# Shaping a minibinder for phosphodiesterase subunit delta

The starting design is a 74-residue minibinder with a long N-terminal loop and two helices. It rests mainly by its second helix on the target, the probable cGMP 3',5'-cyclic phosphodiesterase subunit delta of Drosophila mojavensis.

Target sequence: MGSDDLSAGDKIQKGFQINYMILRDADTGKVIWQENKDFSAPDVEHEARVPVKILDMRAVSREINFSTIESMENFRLDQKVLFKGRIMEEWFFEMGFVGANTTNTWQSTIEAAPESQMMPAKVLNGNVTIQTSFYDNEILITKSVVRLYYI

Starting design: QDEYDGGLEMDAYGRREEDELDEEKQRLILEEFRESIAELRRRLEEAGGRSPRLRRRLRRVSRNYEFLKEYFAQ

Predicted starting complex, target first:
Amino acid sequence: MGSDDLSAGDKIQKGFQINYMILRDADTGKVIWQENKDFSAPDVEHEARVPVKILDMRAVSREINFSTIESMENFRLDQKVLFKGRIMEEWFFEMGFVGANTTNTWQSTIEAAPESQMMPAKVLNGNVTIQTSFYDNEILITKSVVRLYYI
Amino acid sequence: QDEYDGGLEMDAYGRREEDELDEEKQRLILEEFRESIAELRRRLEEAGGRSPRLRRRLRRVSRNYEFLKEYFAQ
């Protein structure tokens, strides 16, 4: 946290929260996982226990519902998927403009790479973390870490 | 009709996960990766080296193979 009377990112972060997150099979629309937690909160390692069948899906549709007090010119995410601390993938998502004092729903598609051999669930379980950096353009809002368990 | 798959659940093949990664299973998993890598190399050669998609797939499978080898070596 900056000590200089709240950076631009700190001001946005104070008014920002994730209300819930839903994952669906992108082909059928069926909900496979949901949590009503602020997965953007820093300084804790969040945990997400997802169904192991997610590893067999061609694509996952992700819905994030979030609220913000401050407007954002170009809300976006930089996500690093790590296996035991080493980068497996990096994903980027952009939503664009977000109005002040709004609650928003953001749908994104996450496709399994068709060229990858999937590592066994037993190996991935508890060894995958997702580090997300939340931005407004180049202004860092917050960083969060989620550890995945496949159940 | 709706069932929960918590706890010690079977994988997509109906197997119990906690019993599945003895030395023989580890060897078979690594062999599958090697076969996938070999097949991707063959397809890339058939494309004259001109398939960015096959190059990317080969890189990802190879990286996952190395991570998995290191994991099993512990």

Binder Phe67 lies against target Phe83, Arg86 and Met88, while binder Leu68 covers target Met119, Pro120 and Val123. All structures and effects on binding are computed, not measured, and reflect how a structure predictor rates the interface. Each trial makes substitutions in the template, the best binder so far.

## The second helix and its surroundings

What happens with glutamate in place of both Arg63 and Phe67? Predicted binding is greatly reduced. Arg63 hydrogen-bonds to the backbone of target Met88, and Phe67 covers a largely nonpolar patch that probably suits a carboxylate poorly. The variant cannot be placed reliably, and neither substitution can be blamed alone.

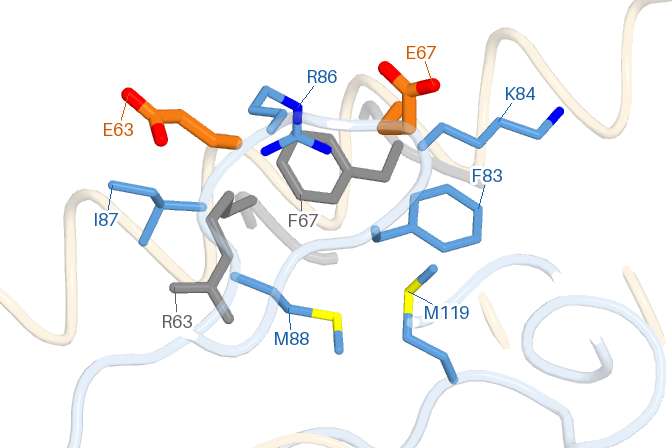
Glutamate in place of Arg63 and Phe67, with old side chains gray, new ones orange, and target residues including Phe83, Arg86 and Met88 blue. Each close-up shows one of several predicted models, with close polar atoms joined by dashes; the text goes by what most predictions agree on, which may be fewer bonds.

How does the binder fare with methionine in place of Tyr13 and tyrosine in place of Phe67? It is superior by the score and becomes the template. Tyr67 keeps the old ring's partners, adds target Ile87 and Met119, and hydrogen-bonds to the Ile87 backbone. Position 13 has no steady contact either way, so the added hydroxyl is a plausible cause, though the trial does not isolate it.

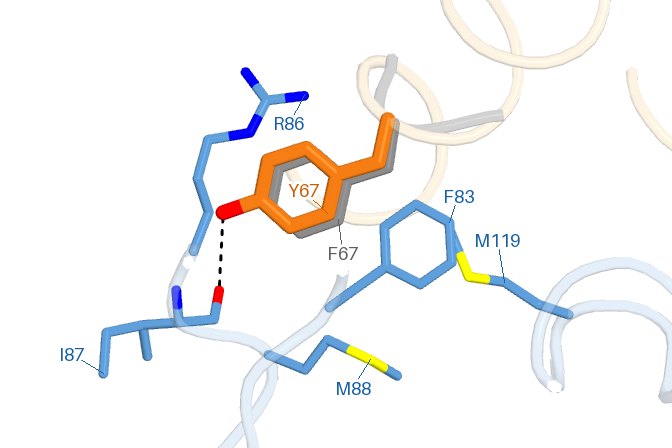
Tyrosine in place of Phe67, beside target Phe83, Arg86, Ile87, Met88 and Met119.

What does tyrosine in place of Arg57 do? Predicted binding is essentially unchanged, so the template stays. A salt bridge to target Glu115 gives way to packing against target Ala113 and Pro114, apparently an even trade.

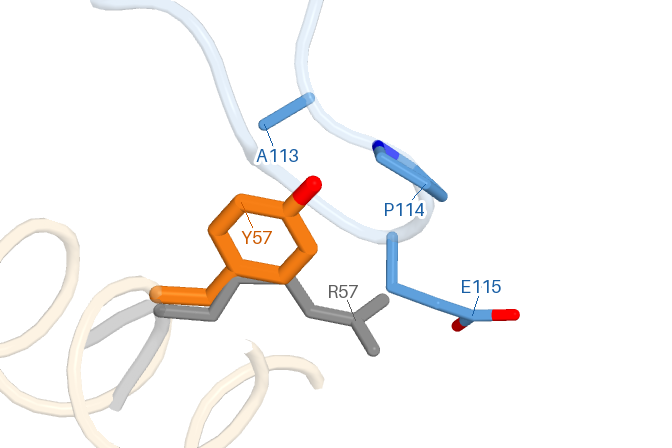
Tyrosine in place of Arg57, near target Ala113, Pro114 and Glu115.

## The first helix and the edges of the interface

What follows from aspartate in place of Glu32? The variant is about level by the score and is set aside. Glu32 only grazes target Gln117, so the shorter acid, which has no steady contact, seems to forfeit little.

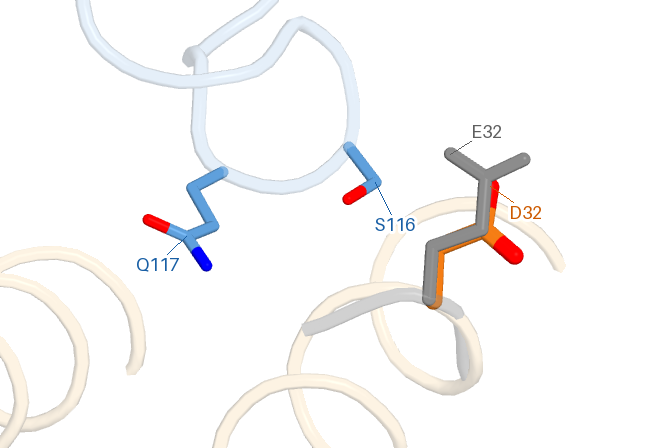
Aspartate in place of Glu32, near target Ser116 and Gln117.

How does arginine in place of Gly6 compare? Predicted binding hardly changes, and glycine stays. The binder shifts, but neither residue engages the target consistently.

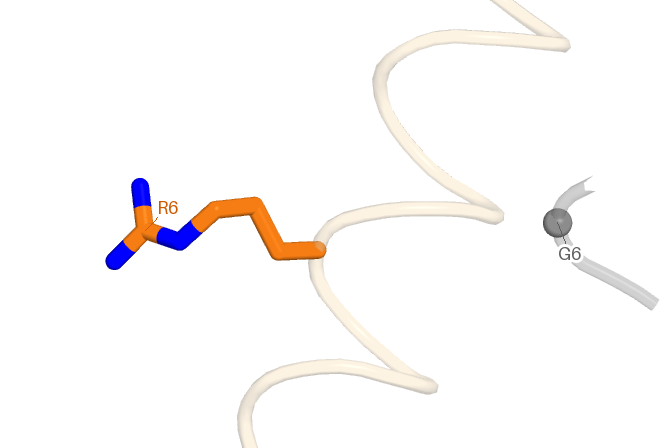
Arginine in place of Gly6, with the old binder laid onto the new pose and no target residue close enough to draw.

And asparagine in place of Glu32? It roughly matches the template by the score and is not kept. The faint touch on target Gln117 disappears, and the negative charge appears dispensable.

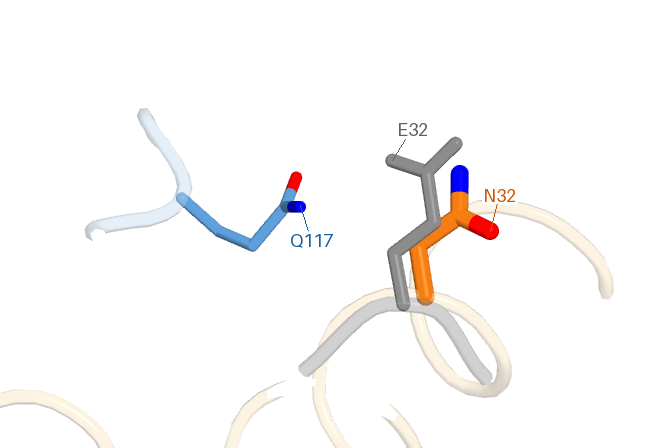
Asparagine in place of Glu32, near target Gln117.

What is the effect of threonine in place of Ser36? Predicted binding is much the same, and serine remains. Serine brushes target Glu115 and Gln117, and threonine brushes Glu115 and Ser116, suggesting that the extra methyl finds little to grip.

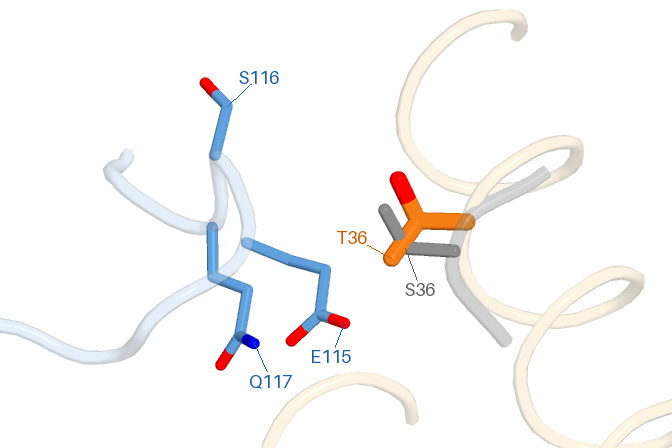
Threonine in place of Ser36, near target Glu115, Ser116 and Gln117.

What comes of glutamine in place of Glu20 with glutamate in place of Tyr71? The pair makes little difference by the score and is dropped. Position 20 loses a glancing contact with target Lys122. Glu71 still meets target Val123, reaches Phe83 and forms a salt bridge with Lys84. However, the binder shifts and loses its salt bridges to target Glu115, perhaps offsetting those gains.

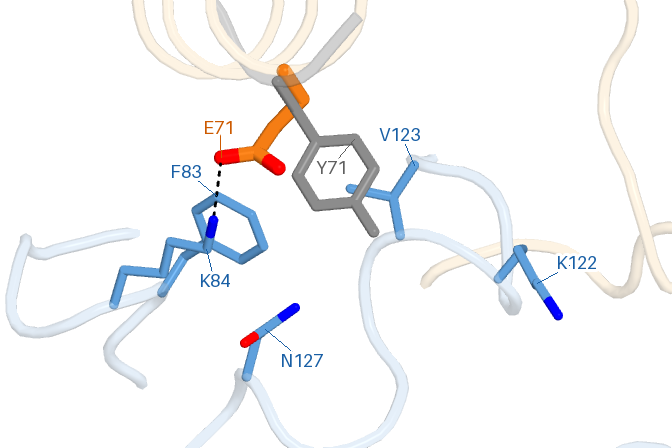
Glutamate in place of Tyr71, near target Phe83, Lys84 and Val123.

How does leucine in place of Arg43 turn out? Predicted binding is virtually unchanged, and the template stands. Arginine's salt bridge to target Glu115 goes, and leucine finds no steady partner. In the shifted pose, binder Arg63 bonds to the backbone of target Ile87, which may compensate.

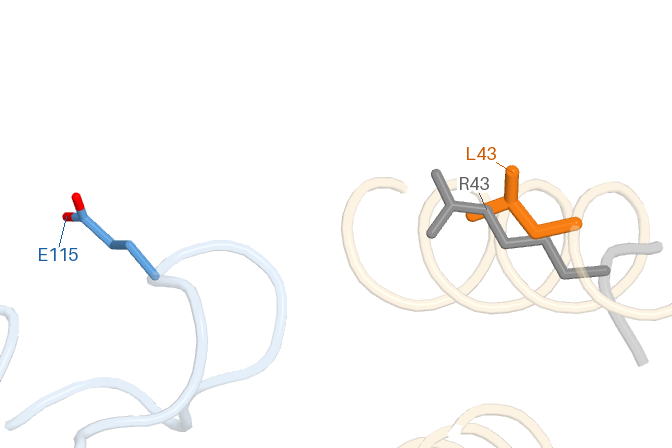
Leucine in place of Arg43, near target Glu115.

What about histidine in place of Glu20 with tryptophan in place of Glu32? This variant is far inferior by the score and is discarded. The glutamates only skim target Lys122 and Gln117, and no dependable pose emerges, so contacts do not explain the drop. Bulk may matter, since smaller replacements are tolerated at both positions, but neither ring is tested alone.

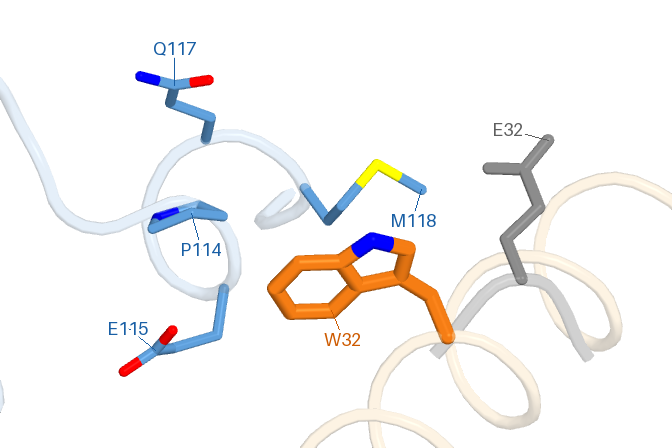
Tryptophan in place of Glu32, near target Pro114, Glu115, Gln117 and Met118.

## The N-terminal loop and the helical face

What results from glycine in place of Asp19? Predicted binding is improved, and this becomes the template. Aspartate has no steady contact, whereas the glycine backbone hydrogen-bonds to target Lys122. The pose shifts, and binder Leu8 meets target Phe93 and pairs backbones with target Glu111. Glycine's flexibility may let the loop settle onto the target.

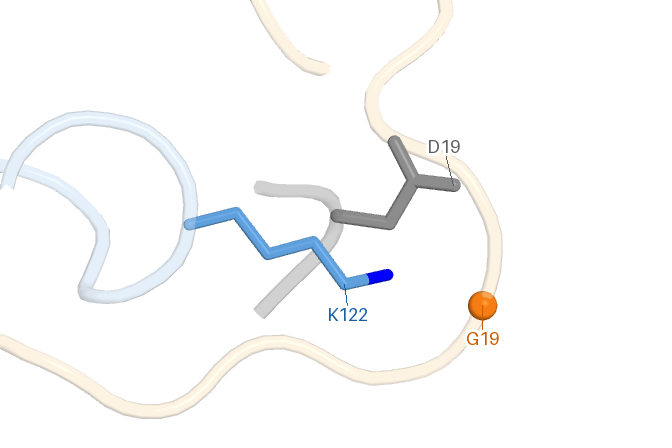
Glycine in place of Asp19, near target Lys122, with the old binder laid onto the new pose.

How does asparagine in place of Arg15 fare? It is inferior by the score, so arginine stays. Arg15 lies along target Glu115, Met118, Met119 and Pro120, and bonds to the backbone of Glu115, Met119 and Ala121. Asparagine merely grazes target Val52, Leu55 and Asp56, and binder Leu8 loses its hold as the pose shifts. The long side chain probably anchors the loop.

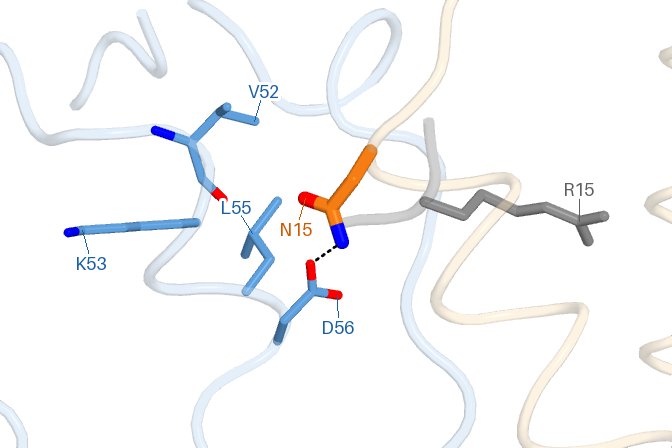
Asparagine in place of Arg15, near target Val52, Leu55 and Asp56, with the old binder laid onto the new pose.

What happens with proline in place of Leu8 and serine in place of Glu9? Predicted binding is about the same, and neither is kept. Proline loses the backbone bond to target Glu111 but nestles against target Trp91, Phe93 and Ile110. Serine removes a like charge near Glu111 and bonds to target Glu89 and Trp91. Gains and losses may cancel.

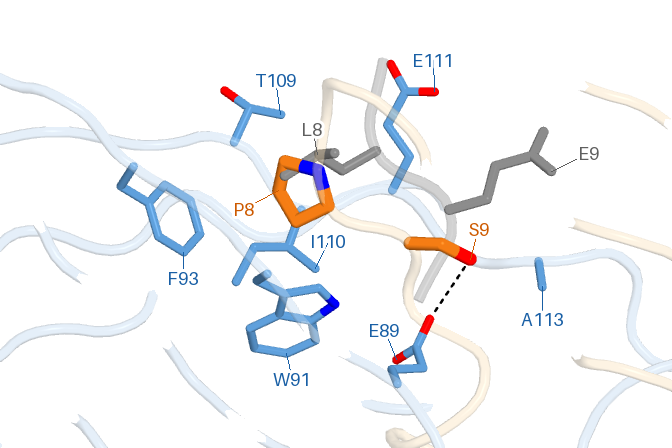
Proline in place of Leu8 and serine in place of Glu9, near target Glu89, Trp91, Phe93 and Glu111.

What does leucine in place of Phe33 do? The result is comparable by the score, and phenylalanine stays. The ring spans target Gln117, Met118 and Met119, while leucine reaches only Gln117. A new bond from binder Asn64 to the Gln117 backbone may make up the difference.

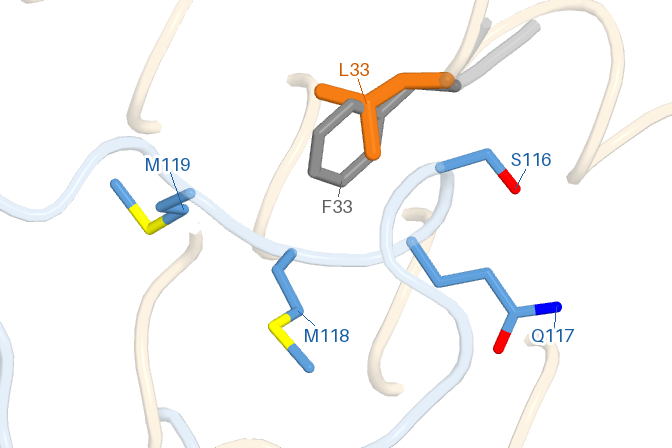
Leucine in place of Phe33, near target Gln117, Met118 and Met119.

And threonine in place of Asp11? It is superior by the score and enters the template. Aspartate bonds through its backbone to target Glu89, which holds like charges close together. Threonine keeps that bond and adds one from its side chain, likely turning repulsion into attraction.

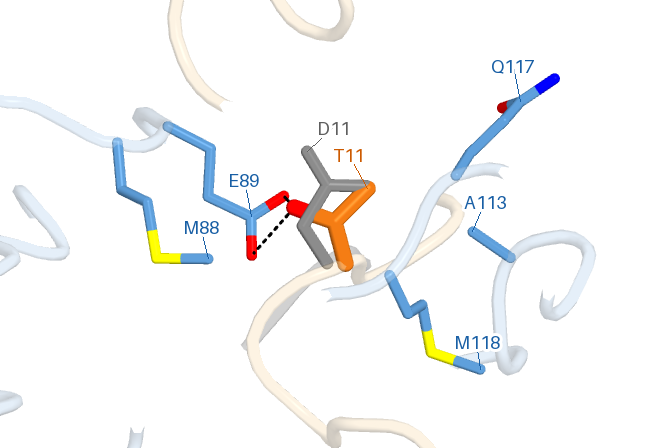
Threonine in place of Asp11, near target Met88, Glu89 and Ala113.

How does histidine in place of Asn64 compare? Predicted binding barely moves, and asparagine remains. Both rest against target Met88 and Met119. Histidine adds a bond to the Met88 backbone, but binder Tyr67 loses touch with Met119, possibly balancing it.

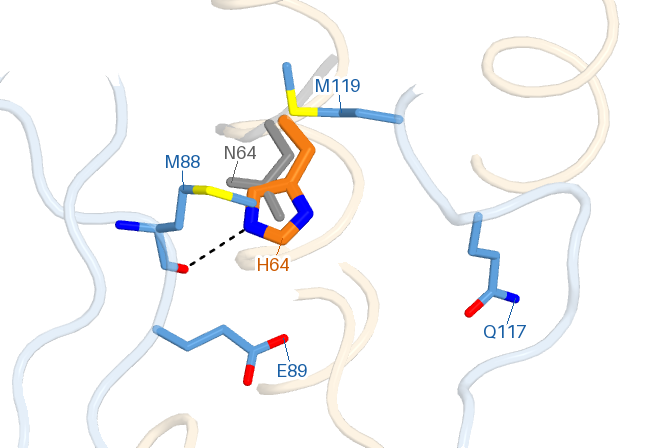
Histidine in place of Asn64, near target Met88 and Met119.

What follows from proline in place of Ala12? Predicted binding is reduced, so alanine stays. Ala12 touches target Met88 and bonds through its backbone to target Glu89 and Tyr150. Proline meets only target Leu55, and nearby backbone pairings with target Glu111 and Ala113 break. Its rigid ring and missing amide hydrogen probably disrupt the loop's fit.

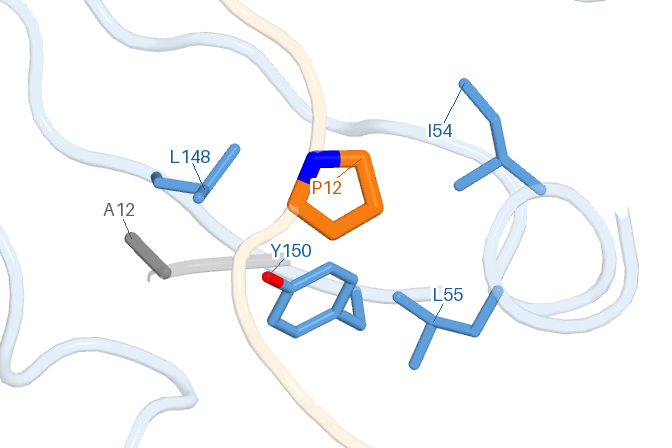
Proline in place of Ala12, near target Leu55 and Tyr150, with the old binder laid onto the new pose.

## The whole interface

The best design is far superior to the start by the score, with a confidently predicted interface. It carries methionine in place of Tyr13, tyrosine in place of Phe67, glycine in place of Asp19 and threonine in place of Asp11.

Final design: QDEYDGGLEMTAMGRREEGELDEEKQRLILEEFRESIAELRRRLEEAGGRSPRLRRRLRRVSRNYEYLKEYFAQ

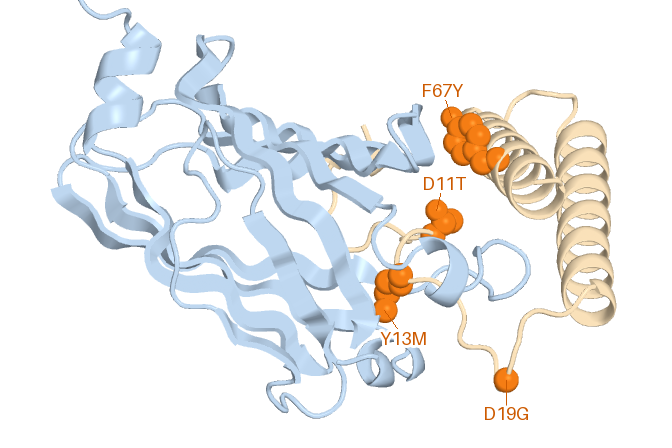
The final complex, with the target pale blue, the binder pale orange and side chains that differ from the start as orange spheres.

The predictions favor a binder that grips with both helices and loop. On the second helix, they favor an aromatic residue at 67, with tyrosine able to bond to the backbone of target Ile87. Beside it, binder Arg63 supplies hydrogen bonds, and binder Leu68 supplies nonpolar packing against target Met119, Pro120 and Val123.

In the loop, they favor a neutral hydrogen-bond donor at 11 facing target Glu89, a small residue with a free backbone amide at 12, a long arginine at 15 and a flexible glycine at 19. Binder Met13 ends up against target Val60 and Ala112, though its own contribution is untested.

The substitutions tried at binder positions 6, 33, 36, 43, 57 and 64 offer little. The predictions disfavor an acid at 11, proline at 12, asparagine at 15, paired glutamates at 63 and 67, and histidine at 20 combined with tryptophan at 32.